The target is a DUF4332 domain-containing protein from Cyanobacteriota, and the sequence here may cover just one domain of it. The site is a group of helices and neighboring loops, where nonpolar side chains lie among histidines and positively charged residues.

Target sequence: MASCNWAIADLPGLSEEHQKLLNANDIRTTHQLLLATQSPKAKHDLAAKLQIHPQYVSKWIALADLARLKSVGVEYCGLILHCGIASVPQLAQTPFNRLHQSIVKLHVANMRRRDLAPSVGIVKQWVAEAKNLA

Starting design, a helical minibinder of 87 residues: SEEEERKMFFDMIEYYKDYKDKEIYEELKKIFKDPEKSEEFIENKLEIYDENPNLKLVFKDKDDLKEELKKFIKYFLEFLEEEKKNQ

Predicted starting complex, target first:
Amino acid sequence: MASCNWAIADLPGLSEEHQKLLNANDIRTTHQLLLATQSPKAKHDLAAKLQIHPQYVSKWIALADLARLKSVGVEYCGLILHCGIASVPQLAQTPFNRLHQSIVKLHVANMRRRDLAPSVGIVKQWVAEAKNLA
Amino acid sequence: SEEEERKMFFDMIEYYKDYKDKEIYEELKKIFKDPEKSEEFIENKLEIYDENPNLKLVFKDKDDLKEELKKFIKYFLEFLEEEKKNQ
């Protein structure tokens, strides 16, 4: 199954400053970010080079990894991360009904009357796609 | 546990603050500091329970949903207090 590749600017939760730092270091896409951070050492080296806390890089890696799934993309990677899932392998091991429950609870505070959380079927697709890519 | 529950809600609130929609986060701050507006917020969500498949699948009944909303408001206010201490 093909892995989706996004511009860093498309990821949720990155400041313009952080986007510029990544671009200046030849990291313009999520694929490039993942290639540059394939080990704990590489992750910490990047954080040191950018003069930022490693947890920012860890968060970006998680978003970039989750966004590789076509059904997740940049639209849902942040949501999944905030349900406590930080990687495609972790998503693949998550019961889809439990993830759906967490997502609905997260959406309960949404102000818009018609802003429905993803259906259980869509969440099941995420988990199935994660199993194929993992 | 209550500590795991608190962490789960804090992660959710941070999602609204930083990722989903900063305007929604700021509006919720105004709503939840006002008990009457908090009550209206809950009632508005309860009104859509019967027509929302996701809510019916996840919450046993309106009382279950209401308790979850009360927890969200409680932890939202606690989140705001923690932000003040960390500034």
């Amino acid at each position: 199954m093909a892995s989706c590749n996004w511009a860093i600017a498309d990821l949720p939760g990155l400041s313009e400053e952080h986007q510029k730092l990544l671009n200046a270091n030849d990291i313009r896409t999520t694929h490039q970010l993942l290639l540059a951070t394939q080990s704990p050492k590489a992750k910490h080296d990047l954080a040191a080079k950018l003069q930022i806390h490693p947890q920012y890089v860890s968060k970006w890696i998680a978003l970039a990894d989750l966004a590789r799934l076509k059904s997740v993309g940049v639209e849902y990677c942040g949501l999944i991360l905030h349900c406590g899932i930080a990687s495609v392998p972790q998503l693949a091991q998550t019961p889809f009904n439990r993830l759906h429950q967490s997502i609905v609870k997260l959406h309960v505070a949404n102000m818009r009357r018609r802003d429905l959380a993803p259906s259980v079927g869509i969440v099941k697709q995420w988990v199935a796609e994660a199993k194929n890519l993992a | 546990s209550e500590e795991e529950e608190r962490k789960m809600f804090f992660d959710m609130i941070e999602y609204y603050k930083d990722y989903k929609d900063k305007e929604i986060y700021e509006e919720l701050k105004k709503i939840f500091k006002d008990p009457e507006k908090s009550e209206e917020f809950i009632e508005n969500k309860l009104e859509i329970y019967d027509e929302n498949p996701n809510l019916k699948l996840v919450f046993k009944d309106k009382d279950d949903l209401k308790e979850e909303l009360k927890k969200f408001i409680k932890y939202f206010l606690e989140f705001l207090e923690e932000e003040k201490k960390n500034q």

All structures here are computed rather than measured, so every effect on binding is a prediction. Each step mutates the parent, meaning the best design so far, and is compared with it. Mutations always belong to the binder.

Step 1 is E27F, in helix 2, where the binder's Glu27 rests against the target's Met111. Adding E27F should make binding about the same. Phe27 finds no lasting partner, and binder residues Leu28 and Ile31 also leave Met111. A larger nonpolar side chain does not guarantee more packing, and the parent stays.

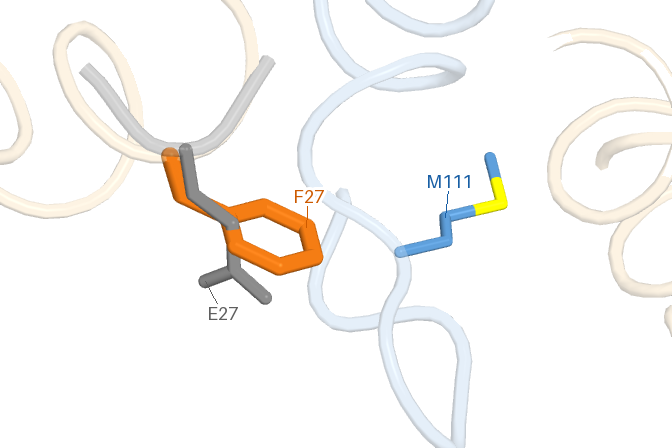
E27F beside the target's Met111, with the old side chain in gray, the new one in orange and target residues in blue. These views use one predicted model apiece and draw its polar contacts as dashes; a bond that most other predictions lack is treated as absent in the text.

Step 2, I31L, replaces another helix 2 residue that touches the target's Met111. Note that I31L is expected to leave the strength of the complex essentially unchanged. Leu31 has no steady contact, while the binder's Glu27 gains a salt bridge to the target's Arg112. Gain and loss may cancel, and the mutation is not kept.

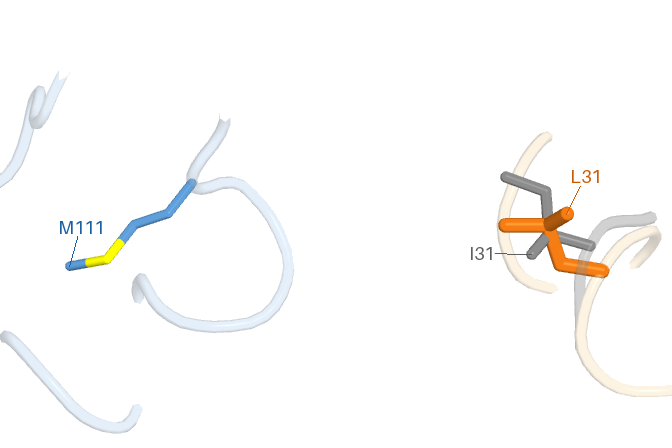
I31L beside the target's Met111.

Step 3 is Y15L in helix 1. The binder's Tyr15 lies across target residues Gly78, Leu79, His82 and Leu106. The predicted outcome is a complex about as stable as before. Leu15 reaches only His82, but the binder's Tyr16 now packs against Leu106, which may compensate. The parent keeps its tyrosine.

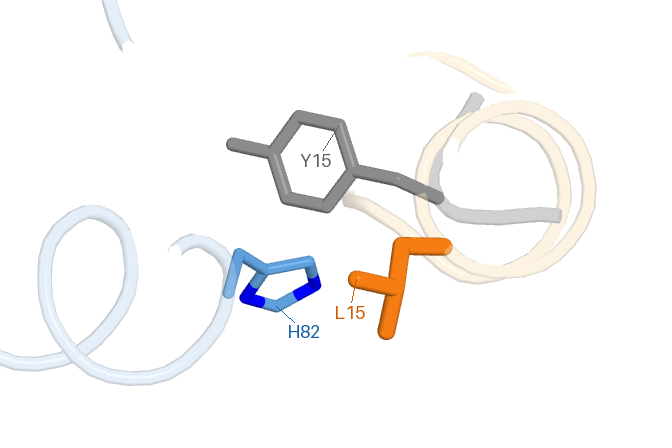
Y15L near the target's His82, with the old binder overlaid on the new pose.

Step 4 is K45R in helix 3, where the binder's Lys45 donates a hydrogen bond to the backbone of the target's Asn110. This mutation should make no real difference to binding. Arg45 bonds instead to the target backbone at Ala109 and leans on Met111. Either long, positive side chain seems able to serve this loop, and lysine stays.

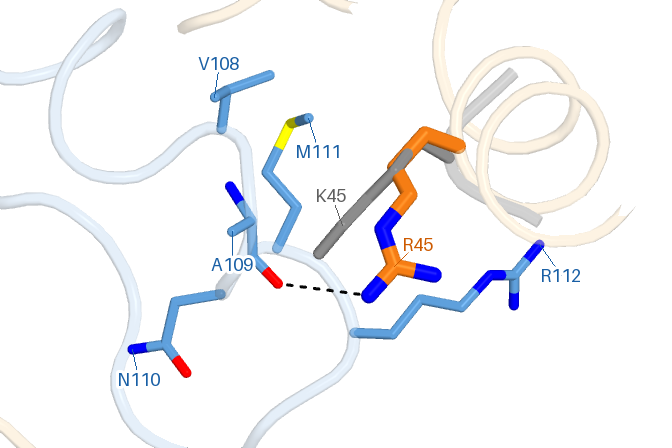
K45R with the target segment from Val108 to Arg112.

Step 5 pairs E27L with E68D. The binder's Glu27 touches the target's Met111, and its Glu68, in helix 5, touches the target's Lys105. The pair is expected to weaken the complex greatly. No reliable binding arrangement emerges, so there are no new contacts to read. Aspartate may be too short to reach Lys105, but this step cannot separate the two mutations, and both are dropped.

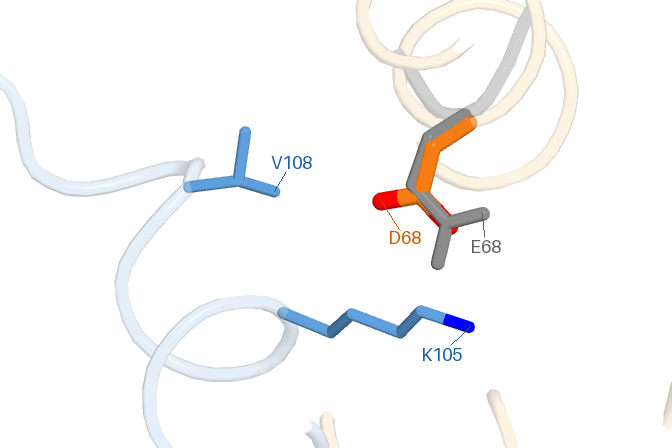
E68D near the target's Lys105 and Val108, overlaid on the parent's pose.

Step 6 combines D11E, L57V and F59A. In the binder, Asp11 of helix 1 grazes the target's His82, Leu57 of helix 4 meets the target's Val120, and the loop residue Phe59 lies against the target's Lys105. The computed outcome is a far less stable complex, with the binder's placement uncertain. Shrinking two nonpolar side chains plausibly removes useful packing, though no single mutation can be blamed.

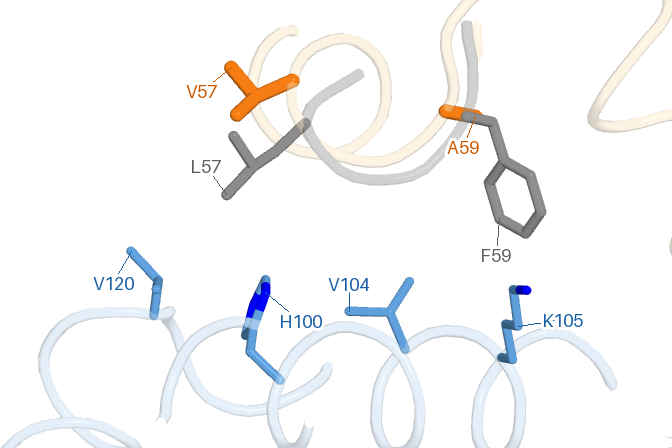
L57V and F59A on the parent's pose, with the target's His100, Val104, Lys105 and Val120.

Step 7 joins Y15L with Y16N. Next to Tyr15 and its patch around the target's His82, the binder's Tyr16 hydrogen-bonds to the target backbone at Leu106 and Asn110 and touches Ala109. Adding both should make binding weaker. The variant cannot be placed with confidence. Since Y15L alone is tolerated, suspicion falls on the small, polar Asn16, or on losing both rings at once.

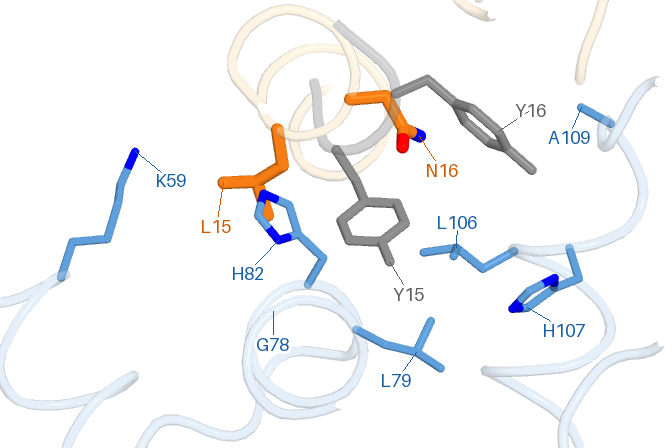
Y15L and Y16N on the parent's pose, with target residues including Gly78, Leu79, His82, Leu106 and Ala109.

Step 8 is L69P in helix 5, where the binder's Leu69 contacts the target's Val108. Note that L69P is expected to weaken the complex severely. No dependable bound structure results. Proline lacks the amide hydrogen that a helix needs, so it probably distorts helix 5 as well as removing the leucine's contact.

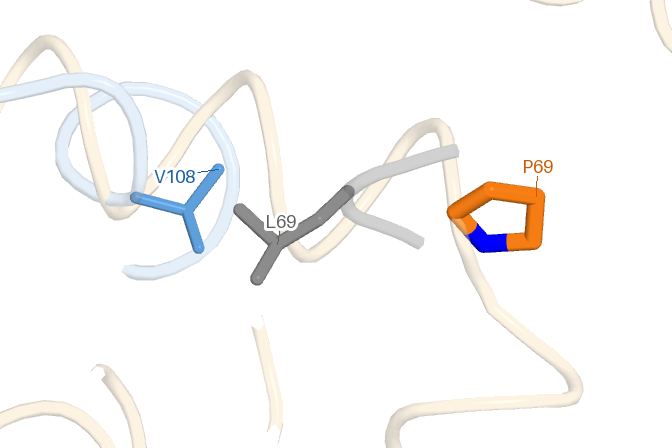
L69P beside the target's Val108, overlaid on the parent's pose.

Step 9, K45A, returns to the lysine that bonds to the target backbone at Asn110. The predicted outcome is a destabilized complex, and the binder's position is unresolved. Compare step 4: arginine is accepted and alanine is not, which suggests that this position needs a long hydrogen-bond donor. The starting design is still the parent.

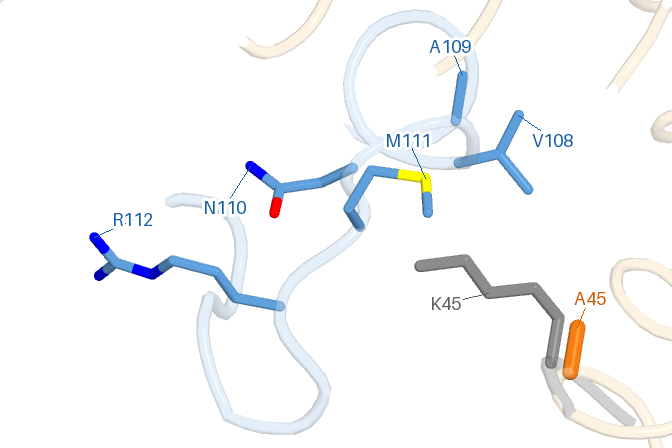
K45A on the parent's pose, with target residues Val108 through Arg112.

Step 10 brings D11N in helix 1 and L55W in helix 4. The old residues only brush the target, at His82 and Val104 respectively. Adding the pair should make binding tighter. Asn11 packs against His82 and forms a backbone hydrogen bond with it, while Trp55 reaches the target's Val108. The binder's Glu51 gains a salt bridge to the target's Arg113, although its Asn54 loses hold of the target's His100 and Ala117. Engaging two marginal positions probably helps, but their shares are unknown. Both mutations enter the parent.

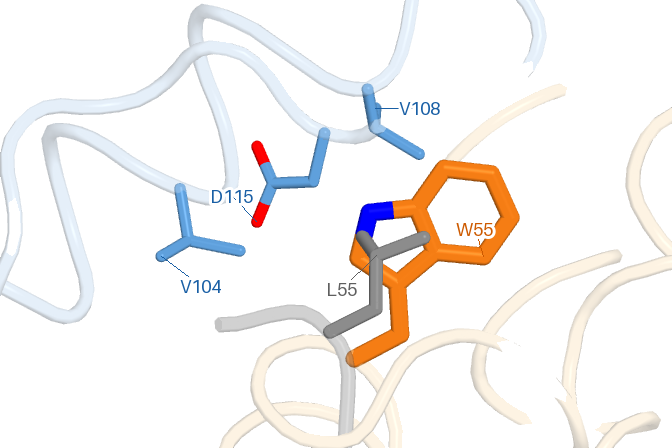
L55W with the target's Val104, Val108 and Asp115.

Step 11 is N54E in helix 4. The binder's Asn54 now touches the target's Val104 and hydrogen-bonds to its Asp115. N54E is expected to strengthen the complex. On the target, Glu54 bonds to His100 and the backbone of Val120, and packs against His100, Ala117 and Ser119. The binder's Trp55 also gains contact with Val104. Glutamate's extra length likely lets its carboxylate accept hydrogen bonds from both partners, and this variant becomes the parent.

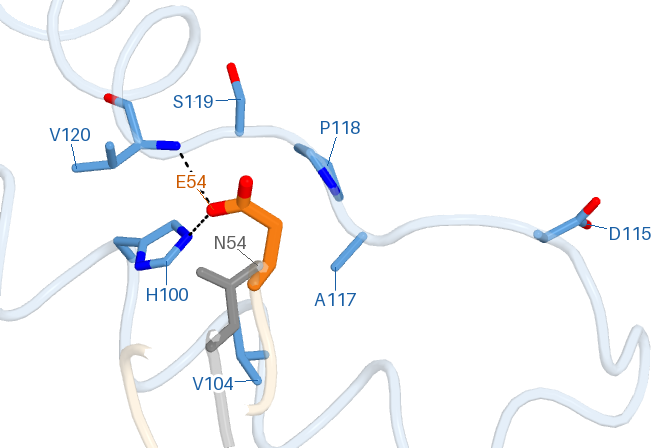
N54E among the target's His100, Val104, Asp115 and Ala117 through Val120.

Step 12, E54D, keeps the charge of the residue that spans the target's His100 and Val120 and removes one methylene group. The modelled outcome is a less stable complex. Asp54 still touches His100 but makes neither hydrogen bond, and binder residues Trp55 and Leu57 lose packing nearby. Charge alone appears insufficient, so glutamate stays.

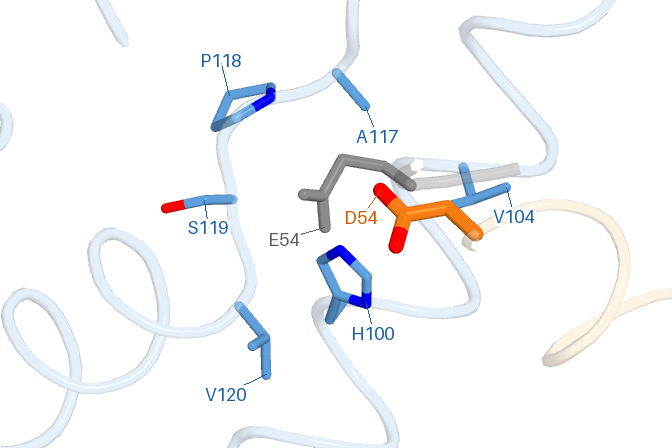
E54D with the target's His100, Val104 and Ala117 through Val120.

Step 13 combines N11Q, Y15E and V58W. The binder's Asn11 engages the target's His82, its Tyr15 covers the patch around that histidine, and its Val58, in helix 4, sits among the target's Gln101, Val104 and Lys105. Together these mutations should make binding much weaker. No trustworthy pose is found. Tryptophan may crowd the valine's niche, and glutamate may suit a largely nonpolar patch poorly, but neither is tested alone.

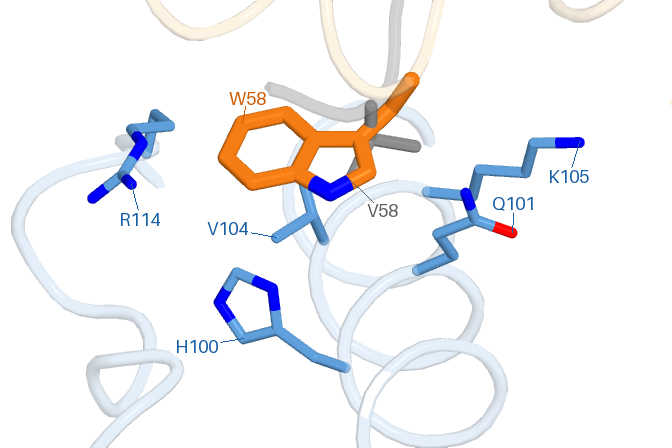
V58W with the target's His100, Gln101, Val104, Lys105 and Arg114.

Step 14 is E27L by itself. In this parent, Glu27 makes only glancing contact with the target's Met111. Note that E27L is expected to weaken the complex greatly. Leu27 does pack against Met111, but the binder's Asp18 loses its salt bridge to the target's Lys59, and its Glu54 loses the bond to the target's Val120. Local contacts do not explain so large a penalty, especially as phenylalanine is tolerated here in step 1. Glu27 is retained.

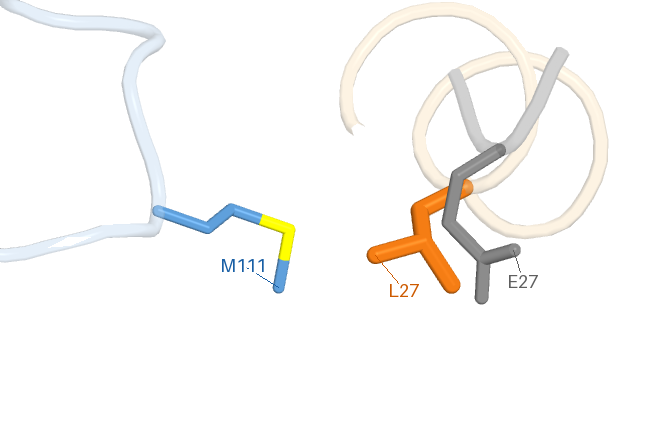
E27L beside the target's Met111.

Step 15 pairs N11E with E54D, changing the binder's link to the target's His82 and its link to the target's His100 and Val120. The predicted outcome is a complex of about unchanged stability. Asp54 again merely touches His100, while binder residues Glu11 and Asp18 hydrogen-bond to His82. Given step 12, gains along helix 1 may offset the shorter acid. Neither mutation is carried forward.

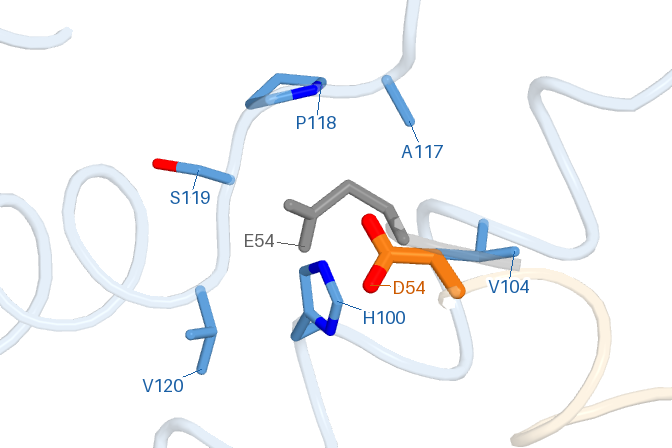
E54D with target residues His100, Val104, Ala117, Pro118, Ser119 and Val120.

Step 16, E54L, puts a nonpolar side chain where glutamate bonds to the target's His100 and Val120. Adding E54L should make binding far weaker. Leu54 touches only the target's Val104, the binder's Trp55 and Leu57 lose packing, and its Asp21 ends up near the like-charged Asp115 of the target. Leucine's side chain cannot form hydrogen bonds, which probably lets the interface shift. The parent is unchanged.

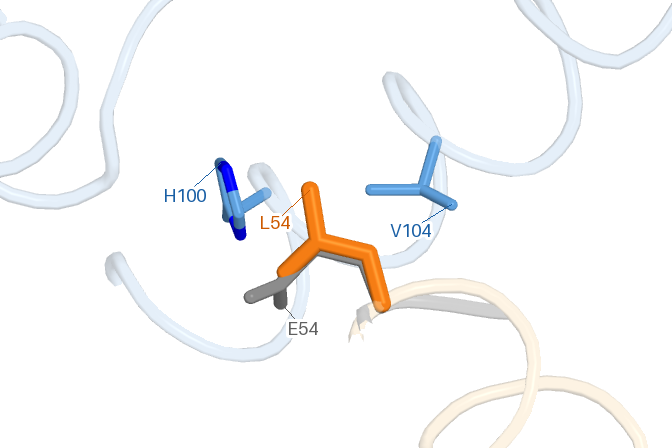
E54L near the target's His100 and Val104, with the old binder overlaid on the new pose.

Step 17 combines Y15S with I24Y. The binder's Tyr15 covers target residues Gly78, Leu79, His82 and Leu106, and its Ile24, in helix 2, meets the target's Met111. The pair is expected to weaken the complex. Ser15 retains only His82, while Tyr24 bonds to the target backbone at Ala109 and touches Asn110 and Arg112. Serine may offer too little nonpolar surface. However, Leu15 loses the same contacts without penalty, so Tyr24 could also be responsible. Both are set aside.

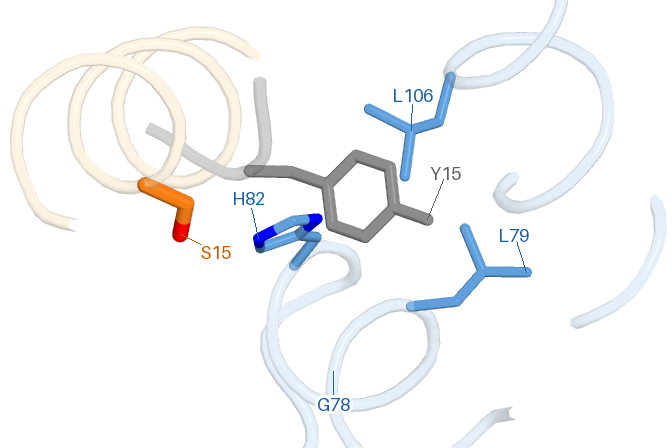
Y15S with the target's Gly78, Leu79, His82 and Leu106.

Step 18 makes M12I and Y16V in helix 1 and N52R in the loop after helix 3. Met12 lies against the target's Lys105 and Leu106. Tyr16 touches the target's Leu106 and Ala109 and bonds to the backbone at Leu106 and Asn110, while Asn52 only skims the target's His107, Asp115 and Leu116. The computed outcome is a much more stable complex.

Ile12 holds on to Leu106, Val16 packs against Asn110, and Arg52 hydrogen-bonds to the backbone of the target's Arg113. The binder's Tyr15 and Lys20 now engage the target's His107, although its Asp18 loses the salt bridge to the target's Lys59, and its Leu28 and Ile31 leave the target's Met111. A compact residue at position 16 that is nonpolar, unlike asparagine, may let helix 1 settle differently, but the credit belongs to the three mutations as a set. All are kept.

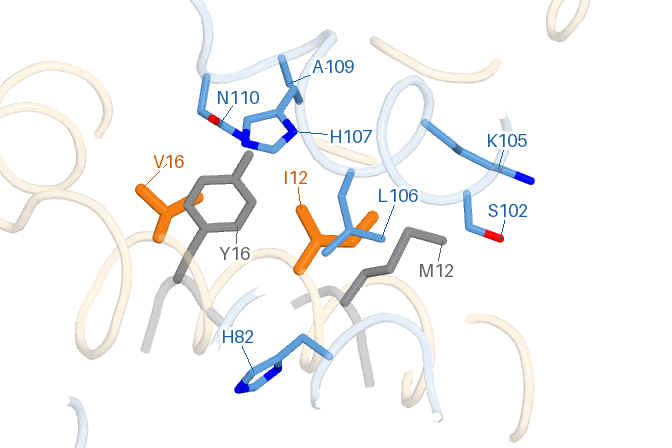
Y16V and M12I with target residues including Lys105, Leu106, His107, Ala109 and Asn110.

The best design overall therefore carries D11N, M12I, Y16V, N52R, N54E and L55W. It is predicted to bind far better than the start, and its interface is modelled with confidence.

Final sequence: SEEEERKMFFNIIEYVKDYKDKEIYEELKKIFKDPEKSEEFIENKLEIYDERPEWKLVFKDKDDLKEELKKFIKYFLEFLEEEKKNQ

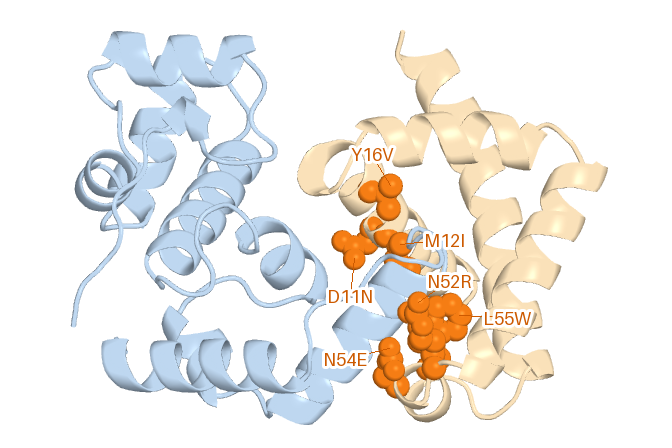
The whole final complex, with the target in pale blue, the binder in pale orange and side chains that differ from the start as orange spheres.

The predictions favor a binder that engages three neighboring areas of this target. The first surrounds the target's His82 and Leu106 and is met by helix 1. It takes a hydrogen-bonding residue at binder position 11, tyrosines at 15 and 19, and compact nonpolar residues at 12 and 16. Leucine is tolerated at 15.

The second is the target's helical face from His100 to Val108, with Ala109 just beyond, which is covered by the binder's nonpolar Trp55, Val58, Phe59, Leu69 and Phe72. At binder position 54, glutamate is favored over asparagine, aspartate and leucine. In the final model it only packs against Val104, so its earlier hydrogen bonds may not be the whole explanation.

The third is the target loop running to Arg113. Its backbone suits long donors such as the binder's Lys45 and Arg52, and its arginines pair with the binder's Glu27, Glu47 and Glu51.

The predictions argue against proline at binder position 69, alanine at 45, and leucine at 27 or 54, and they show no gain from the single nonpolar swaps facing the target's Met111. With less certainty, because these come only in combinations, they also disfavor serine or glutamate at 15, asparagine at 16, smaller side chains at 57 and 59, and tryptophan at 58.